The target is the bacterial large ribosomal subunit protein bL17: MSRHRINGRKLGRNTNQRKALFKGLLNSLIIQEELKTTQTKAKAVQRLFDQLVTKAKPSTVHARRLLHAFLGNKNSVNKLVDDLIKRFGQRQSGFTRVTKLGLRRGDNAQIVKLELVDKSTPDSKQTQETTKSPKETTKNPKN

The starting design is a 68-residue minibinder: SIKETKTLVAEAKDYLITIRNFFRKVIRGAEEDGDDEVVRDLKAFYRYIKKNYQEFLAMYQAMLAALQ

Co-folded model of the target and the binder:
């Protein structure tokens, strides 16, 4: 009888929702630098993200076009290529970490936090607003 | 131009190969984890991206044929 939005809240996903799931998760990870989801989804996102980082390193027009096919969002592509790649520096793998948050009621799915390993920039001025001590003096190379 | 269109055709073919290899690795990992819903979602995501690039490839191949 009813065809309103409540029917769309079921556990299963239609084909369009399935297409959008990982695109949305990847965009959230890139923009928010963390997300909460089930452990198996987090593992899949982690694998996808590692590949995107690897493809982002050349910073070419071809790389950006490939990334856009996955993300569908120019802002996310720009952040990955222009910001996150630089933050990862020489790191070759392990760009994210997973922290267990407990079991979800109902189905006991393990919920985790997936976050970037380098959420704060090592030499960025943006961290100075909260810290002045253990980071020593502002870390500037003499050169 | 015919040269530019040939370049776009080659680029689209390379993207299709890259995308296929990429998803093969990720889907295999999810299969080893045993979550059938994640595998299904990954396959749907792959199929969507692949279709978009197949349409680009077909369009550029038709343009190339028309220019020749």
């Amino acid at each position: 009888m009813s065809r309103h939005r409540i029917n769309g809240r079921k556990l299963g996903r239609n084909t369009n929702q399935r297409k959008a799931l990982f695109k949305g998760l990847l965009n959230s990870l890139i923009i928010q630098e963390e997300l909460k989801t089930t452990q198996t989804k987090a593992k899949a996102v982690q694998r996808l993200f590692d590949q995107l980082v690897t493809k982002a390193k050349p910073s070419t027009v071809h790389a950006r076009r490939l990334l856009h096919a996955f993300l569908g969002n120019k802002n996310s592509v720009n952040k990955l290529v222009d910001d996150l790649i630089k933050r990862f520096g020489q790191r070759q793998s392990g760009f994210t970490r997973v922290t267990k948050l407990g079991l979800r009621r109902g189905d006991n799915a393990q919920i985790v936090k997936l976050e970037l390993v380098d959420k704060s920039t090592p030499d960025s001025k943006q961290t100075q607003e909260t810290t002045k001590s253990p980071k020593e003096t502002t870390k500037n190379p003499k050169n | 131009s015919i040269k530019e269109t040939k370049t776009l055709v080659a680029e689209a073919k390379d993207y299709l190969i890259t995308i296929r290899n990429f998803f093969r690795k990720v889907i295999r990992g999810a299969e080893e984890d045993g979550d059938d819903e994640v595998v299904r979602d990954l396959k749907a995501f792959y199929r969507y991206i692949k279709k978009n690039y197949q349409e680009f490839l077909a369009m550029y191949q038709a343009m190339l044929a028309a220019l020749q």

The site on the target is mostly helical. Its nonpolar residues include Phe22, Leu26, Leu48, Leu66 and Phe70, and around them lie His62 and many basic side chains, among them Arg18, Arg47 and Arg65. The binder meets this surface with two helices and the loop between them. All the structures and outcomes described here are computed predictions, and none is an experimental measurement.

What happens when p.Arg40Leu removes a positive charge from the binder's second helix? The mutation is predicted to be neutral. Binder Arg40 rests against target Arg18, bringing like charges together, and leucine keeps the contact without the charge. Binder Ala44 also reaches target Lys19, but neither change brings a clear gain, and the starting design remains the running best.

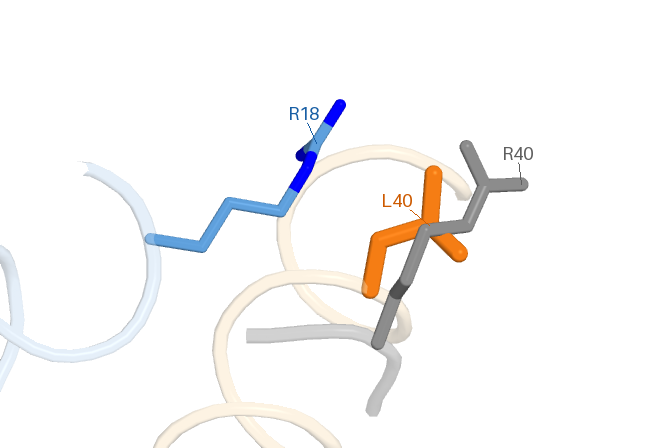
The mutation p.Arg40Leu beside target Arg18, with the old side chain in gray, the new one in orange and the target in blue. These views use one predicted model apiece and draw its polar contacts as dashes; the discussion ignores those that don't recur across predictions.

How does a polar residue fare at the same position, with p.Arg40Asn? It ranks about the same and is not kept. Asparagine also lies against target Arg18, while binder Glu37 loses its salt bridge to that arginine. Together, these two steps suggest that the neighboring positive charges cost little.

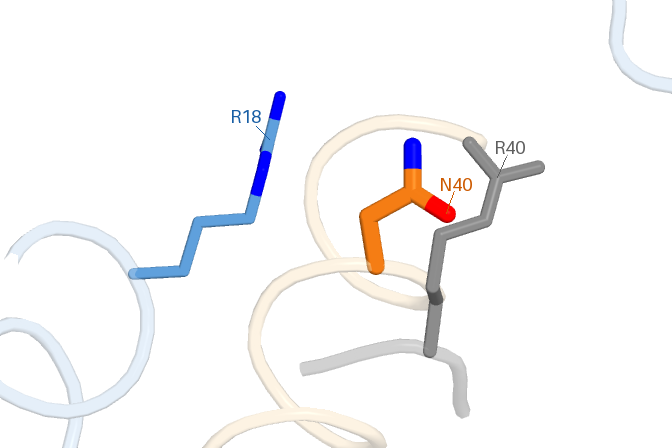
A close-up of p.Arg40Asn with target Arg18.

What follows from pairing p.Val38Gln with p.Phe45Ser in the second helix? Predicted affinity falls sharply. In the running best, Val38 touches target Phe22, Thr40 and Lys41, and Phe45 nestles among target Phe22, Lys23, Leu26 and Phe70. The variant cannot be placed reliably on the target. Lost nonpolar packing is a likely cause, though this step cannot divide the blame between the mutations.

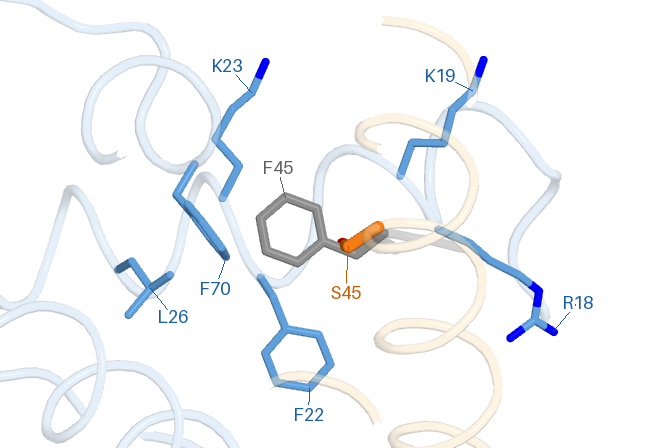
The mutation p.Phe45Ser, laid onto the earlier design's pose, near target Phe22, Lys23, Leu26 and Phe70.

And if binder position 45 changes alone, through p.Phe45Asp? The design ranks far worse, again without a dependable binding arrangement. Aspartate offers a short, charged side chain where a broad ring meets a largely nonpolar patch. It probably both leaves space unfilled and resists giving up its surrounding water.

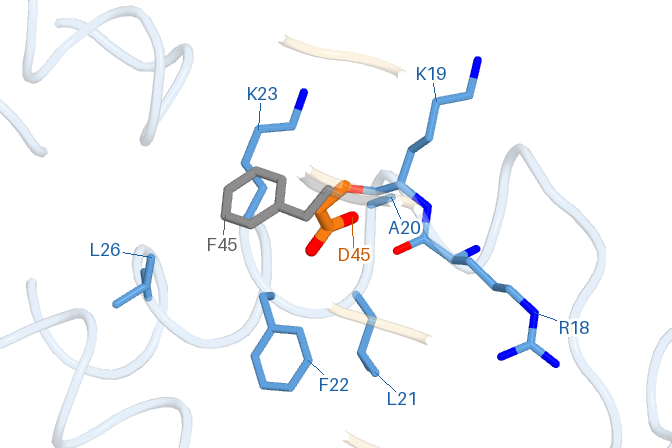
The mutation p.Phe45Asp, superimposed on the earlier pose, with target residues including Phe22, Lys23 and Leu26.

What does a larger hydrophobic side chain do one turn away, with p.Leu42Trp? It is predicted to be strongly deleterious. Binder Leu42 fits against target Phe22 and Ala44, whereas the tryptophan variant has no trustworthy placement. The likely reading is that this space accommodates leucine but has no room for a double ring.

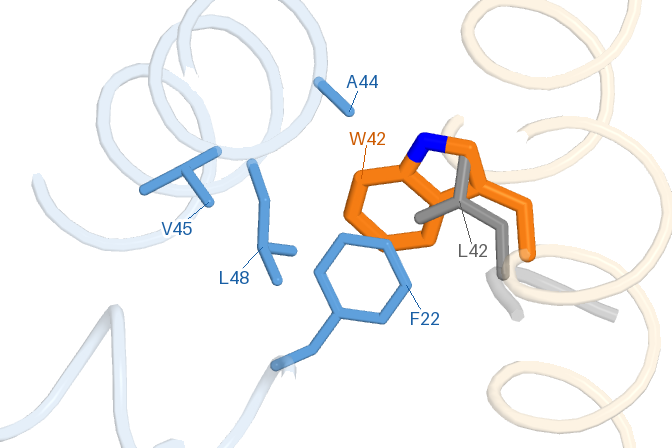
A view of p.Leu42Trp among target Phe22, Ala44, Val45 and Leu48.

Where does the design stand with p.Asp33Pro at the end of the first helix and p.Phe45Ala in the second? It ranks far worse. The running best has a salt bridge from Asp33 to target Arg47, along with the packing of Phe45, while the variant's contacts are too uncertain to describe. Proline cannot form that bridge and may distort the helix, and alanine lacks the ring. Either could matter, although the result agrees with the other replacements of Phe45.

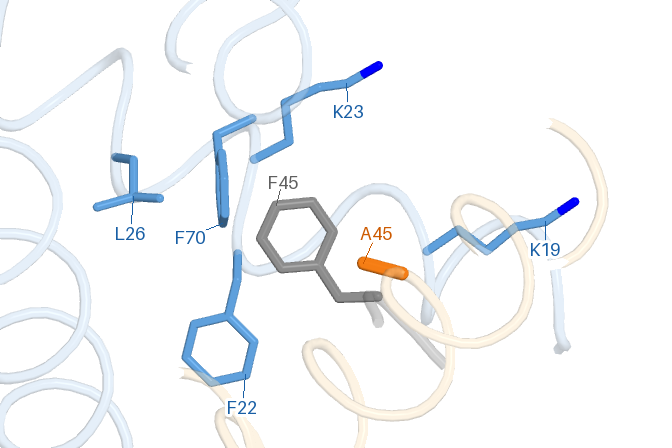
The mutation p.Phe45Ala, placed on the earlier pose, near target Phe22, Leu26 and Phe70.

What comes of trading a ring for an acid in the first helix, with p.Tyr15Asp? Predicted affinity rises greatly, and this variant becomes the running best. Binder Tyr15 touches target His62 and Leu66 and hydrogen-bonds to the histidine's backbone. Aspartate keeps both neighbors and also hydrogen-bonds to His62, while the binder's Phe22 exchanges target Leu48 for Lys55. A compact, negative side chain plausibly suits this basic region better than a bulky ring.

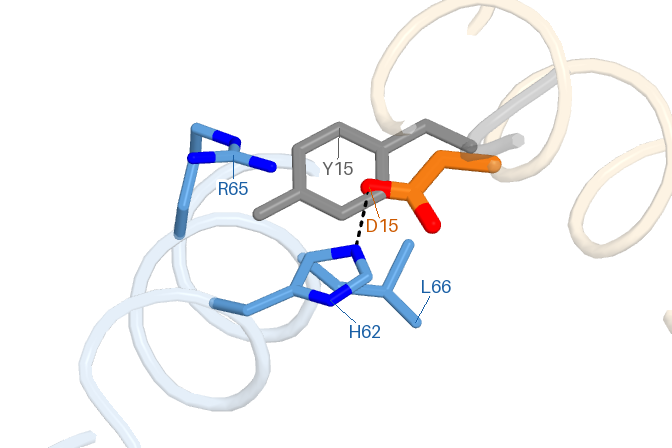
A close-up of p.Tyr15Asp with target His62, Arg65 and Leu66.

With Asp15 carried forward, what does the opposite exchange, p.Asp33Tyr, do near the binder's loop? Predicted affinity holds about level, so the mutation is left behind. In the model of the running best, Asp33 only grazes target Lys43. Tyrosine hydrogen-bonds to that lysine and lies against both it and target Thr40, which shows that added contacts need not improve a ranking.

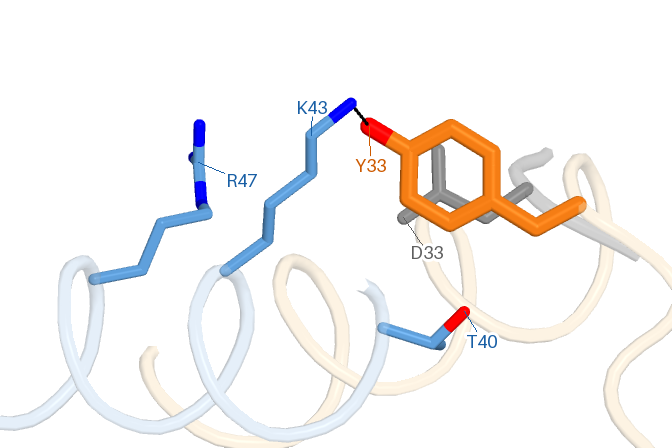
The mutation p.Asp33Tyr beside target Thr40, Lys43 and Arg47.

How does the loop itself respond to p.Asp35Ile? The mutation is predicted to be severely deleterious. Binder Asp35 touches target Thr40 and forms a hydrogen bond with it, which an isoleucine side chain cannot do. No reliable docking emerges for the variant. The aspartate may anchor the loop, or help shape the turn that positions both helices.

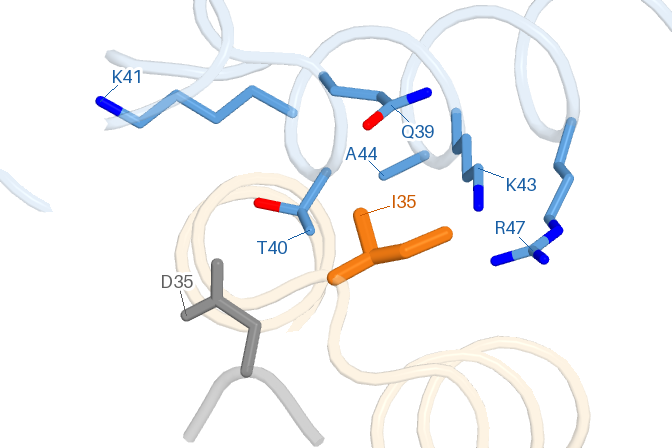
The mutation p.Asp35Ile, overlaid on the earlier pose, with target Thr40 and neighbors including Lys41 and Lys43.

What is the effect of p.Phe22Ile in the binder's first helix? It is predicted to be beneficial, and Ile22 joins Asp15 in the running best. Isoleucine meets the same target residues as phenylalanine: Gln51, Lys55 and Phe70. Elsewhere, binder Val26 loses touch with target Ala44, and binder Glu37 loses its salt bridge to target Arg18. The smaller, branched side chain may fit more comfortably, but the contacts do not explain the gain.

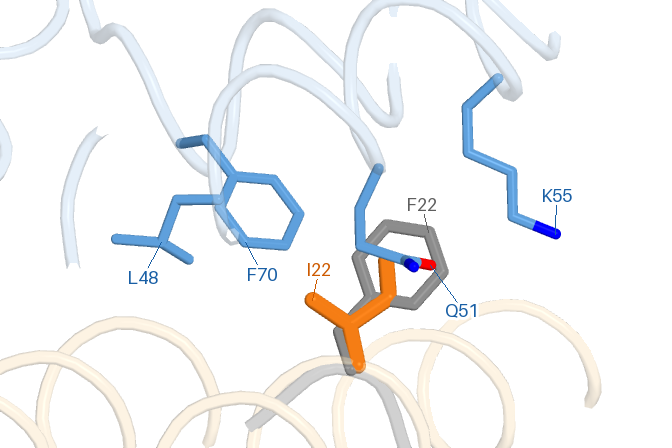
A view of p.Phe22Ile with target Leu48, Gln51, Lys55 and Phe70.

What if p.Ile19Val shortens a neighbor on that helix while p.Ile22Phe restores the ring? The pair ranks far worse. Binder Ile19 spans target Leu66 and Phe70, but valine reaches only Phe70, and the restored ring contacts target Leu48 in place of Lys55. Binder Glu11 also loses a salt bridge to target Arg65, and binder Asp33 switches its bridge from target Arg47 to Lys43. The previous step suggests that the reversal accounts for some of the drop. Reduced packing at position 19 may add to it, but is not tested alone.

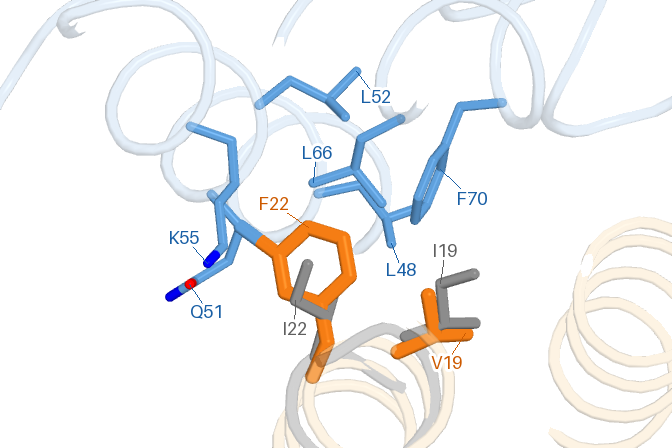
The mutations p.Ile19Val and p.Ile22Phe near target Leu48, Gln51, Lys55, Leu66 and Phe70.

How do p.Tyr53Lys and p.Phe56Glu fare, replacing two rings of the second helix with charges? Predicted affinity rises, and both enter the running best. Binder Tyr53 rests on target Ala69 and binder Phe56 on target Arg65, whereas their replacements only brush that surface. The salt bridge from binder Glu37 to target Arg18 returns, and binder Asp15 loses its packing against target His62 but keeps the hydrogen bond. Charged residues may suit this edge of the interface, and their spacing could allow a helix-stabilizing ion pair, but neither can be credited separately.

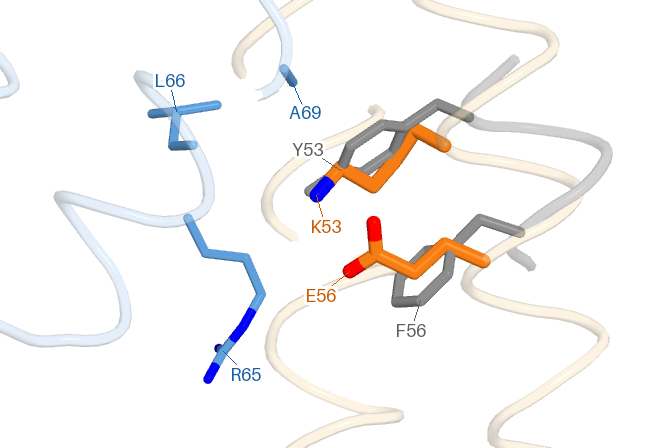
The mutations p.Tyr53Lys and p.Phe56Glu opposite target Arg65, Leu66 and Ala69.

What results from one mutation in each helix, p.Glu11Met and p.Val38Gln? The design ranks worse. Methionine touches target His62 and Arg65 but cannot keep the glutamate's salt bridge to the arginine. Glutamine gives up the valine's contacts with target Phe22 and Lys41, turning toward Lys43 and Ala44 and hydrogen-bonding to Arg47. Other contacts come and go, so the lost bridge and the lost nonpolar packing are only candidate causes.

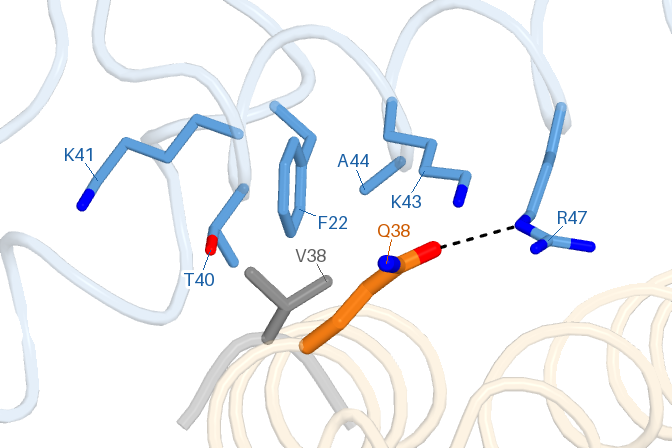
A close-up of p.Val38Gln with target Phe22, Thr40, Lys41, Lys43, Ala44 and Arg47.

And what of p.Glu11Trp, combined with p.Tyr48Gln on the second helix? Together they are predicted to be neutral, and neither is kept. Tryptophan also forfeits the salt bridge, but it spreads over target Val61, His62 and Arg65, with a backbone hydrogen bond to His62. Glutamine retains the tyrosine's contact with target Lys19 and adds a hydrogen bond. The new contacts may offset the missing bridge, or the bridge may contribute little.

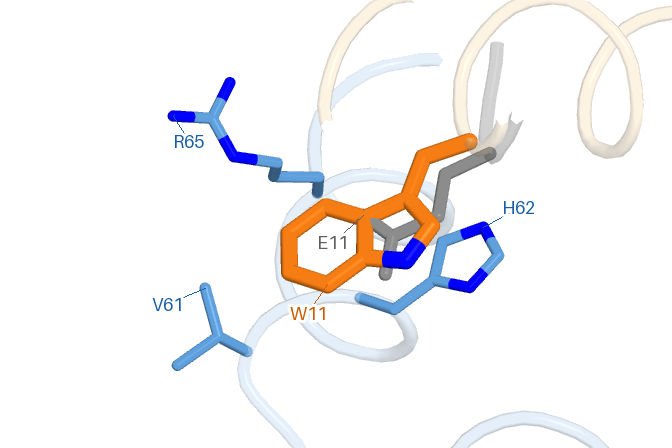
The mutation p.Glu11Trp beside target Val61, His62 and Arg65.

What happens when binder position 15 takes a different ring, through p.Asp15Trp? Predicted affinity falls steeply. Tryptophan stays against target Leu66 and reaches Arg65, but the hydrogen bond to target His62 disappears, as does the bridge from binder Glu37 to target Arg18. Both aromatic residues tried here rank far below aspartate, which supports a preference for small size, negative charge or both.

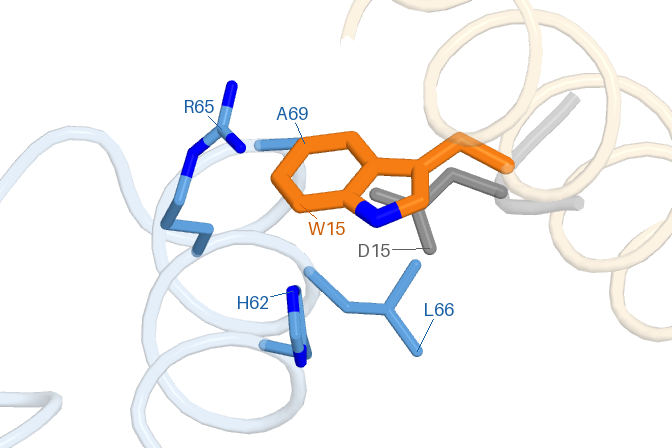
A view of p.Asp15Trp with target His62, Arg65, Leu66 and Ala69.

What does a hydroxyl group do late in the first helix, with p.Ala30Ser? The ranking is essentially unchanged, and the running best stands. Alanine scarcely reaches target Arg47, while serine hydrogen-bonds to it, as does the backbone of binder Gly29 in this variant. These bonds may simply replace ones that the same groups would make with water.

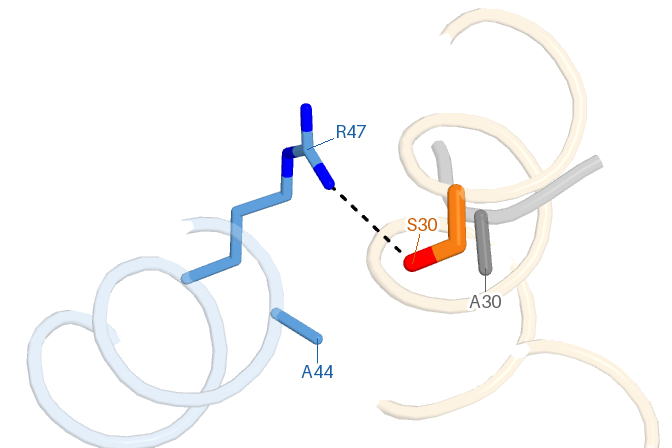
The mutation p.Ala30Ser near target Ala44 and Arg47.

How does p.Leu8Tyr play out near the start of that helix? It is predicted to be neutral and is not carried forward. Leucine makes only glancing contact with target Arg65, and tyrosine settles against it. Extra packing on a flexible side chain at the margin of the site appears to be worth little.

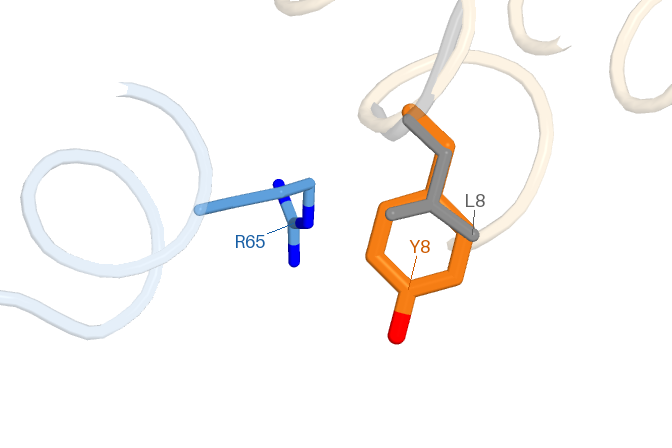
A close-up of p.Leu8Tyr with target Arg65.

The best design overall ranks far better than the start and carries p.Tyr15Asp, p.Phe22Ile, p.Tyr53Lys and p.Phe56Glu: SIKETKTLVAEAKDDLITIRNIFRKVIRGAEEDGDDEVVRDLKAFYRYIKKNKQEELAMYQAMLAALQ

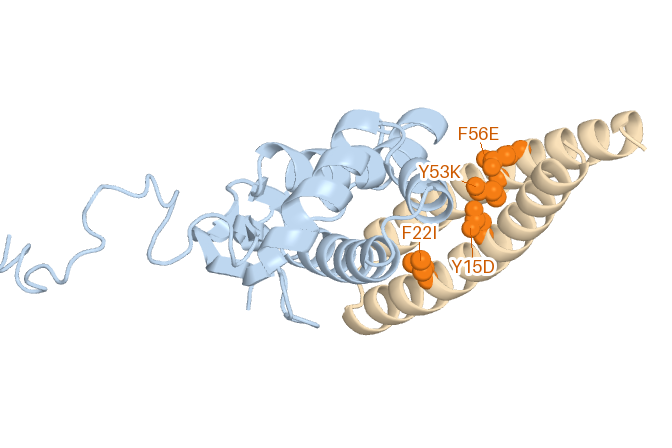
The whole final complex, with the target in pale blue, the binder in pale orange and the side chains that differ from the start as orange spheres.

What, then, does this target want from a binder? The predictions favor a nonpolar center with carefully sized side chains. On the binder's second helix, Val38, Leu42 and the ring of Phe45 gather around target Phe22. On the first, Ile19, Ile22 and Phe23 meet target Phe70, with isoleucine preferred over phenylalanine at position 22.

Around that center, the predictions favor acidic residues, most clearly binder Asp15 by target His62 and binder Asp35 by target Thr40. The final model also pairs binder Glu11, Asp33, Glu37 and Asp41 with target arginines, and Lys53 with Glu56 ranks above the original aromatic pair. Binder positions 8, 30, 33 and 40 accept the single mutations tried without a clear gain. The changes to avoid, by these predictions, are a small or charged replacement for Phe45, tryptophan's bulk at 42, a large ring at 15 and a hydrophobic substitute for the loop's Asp35.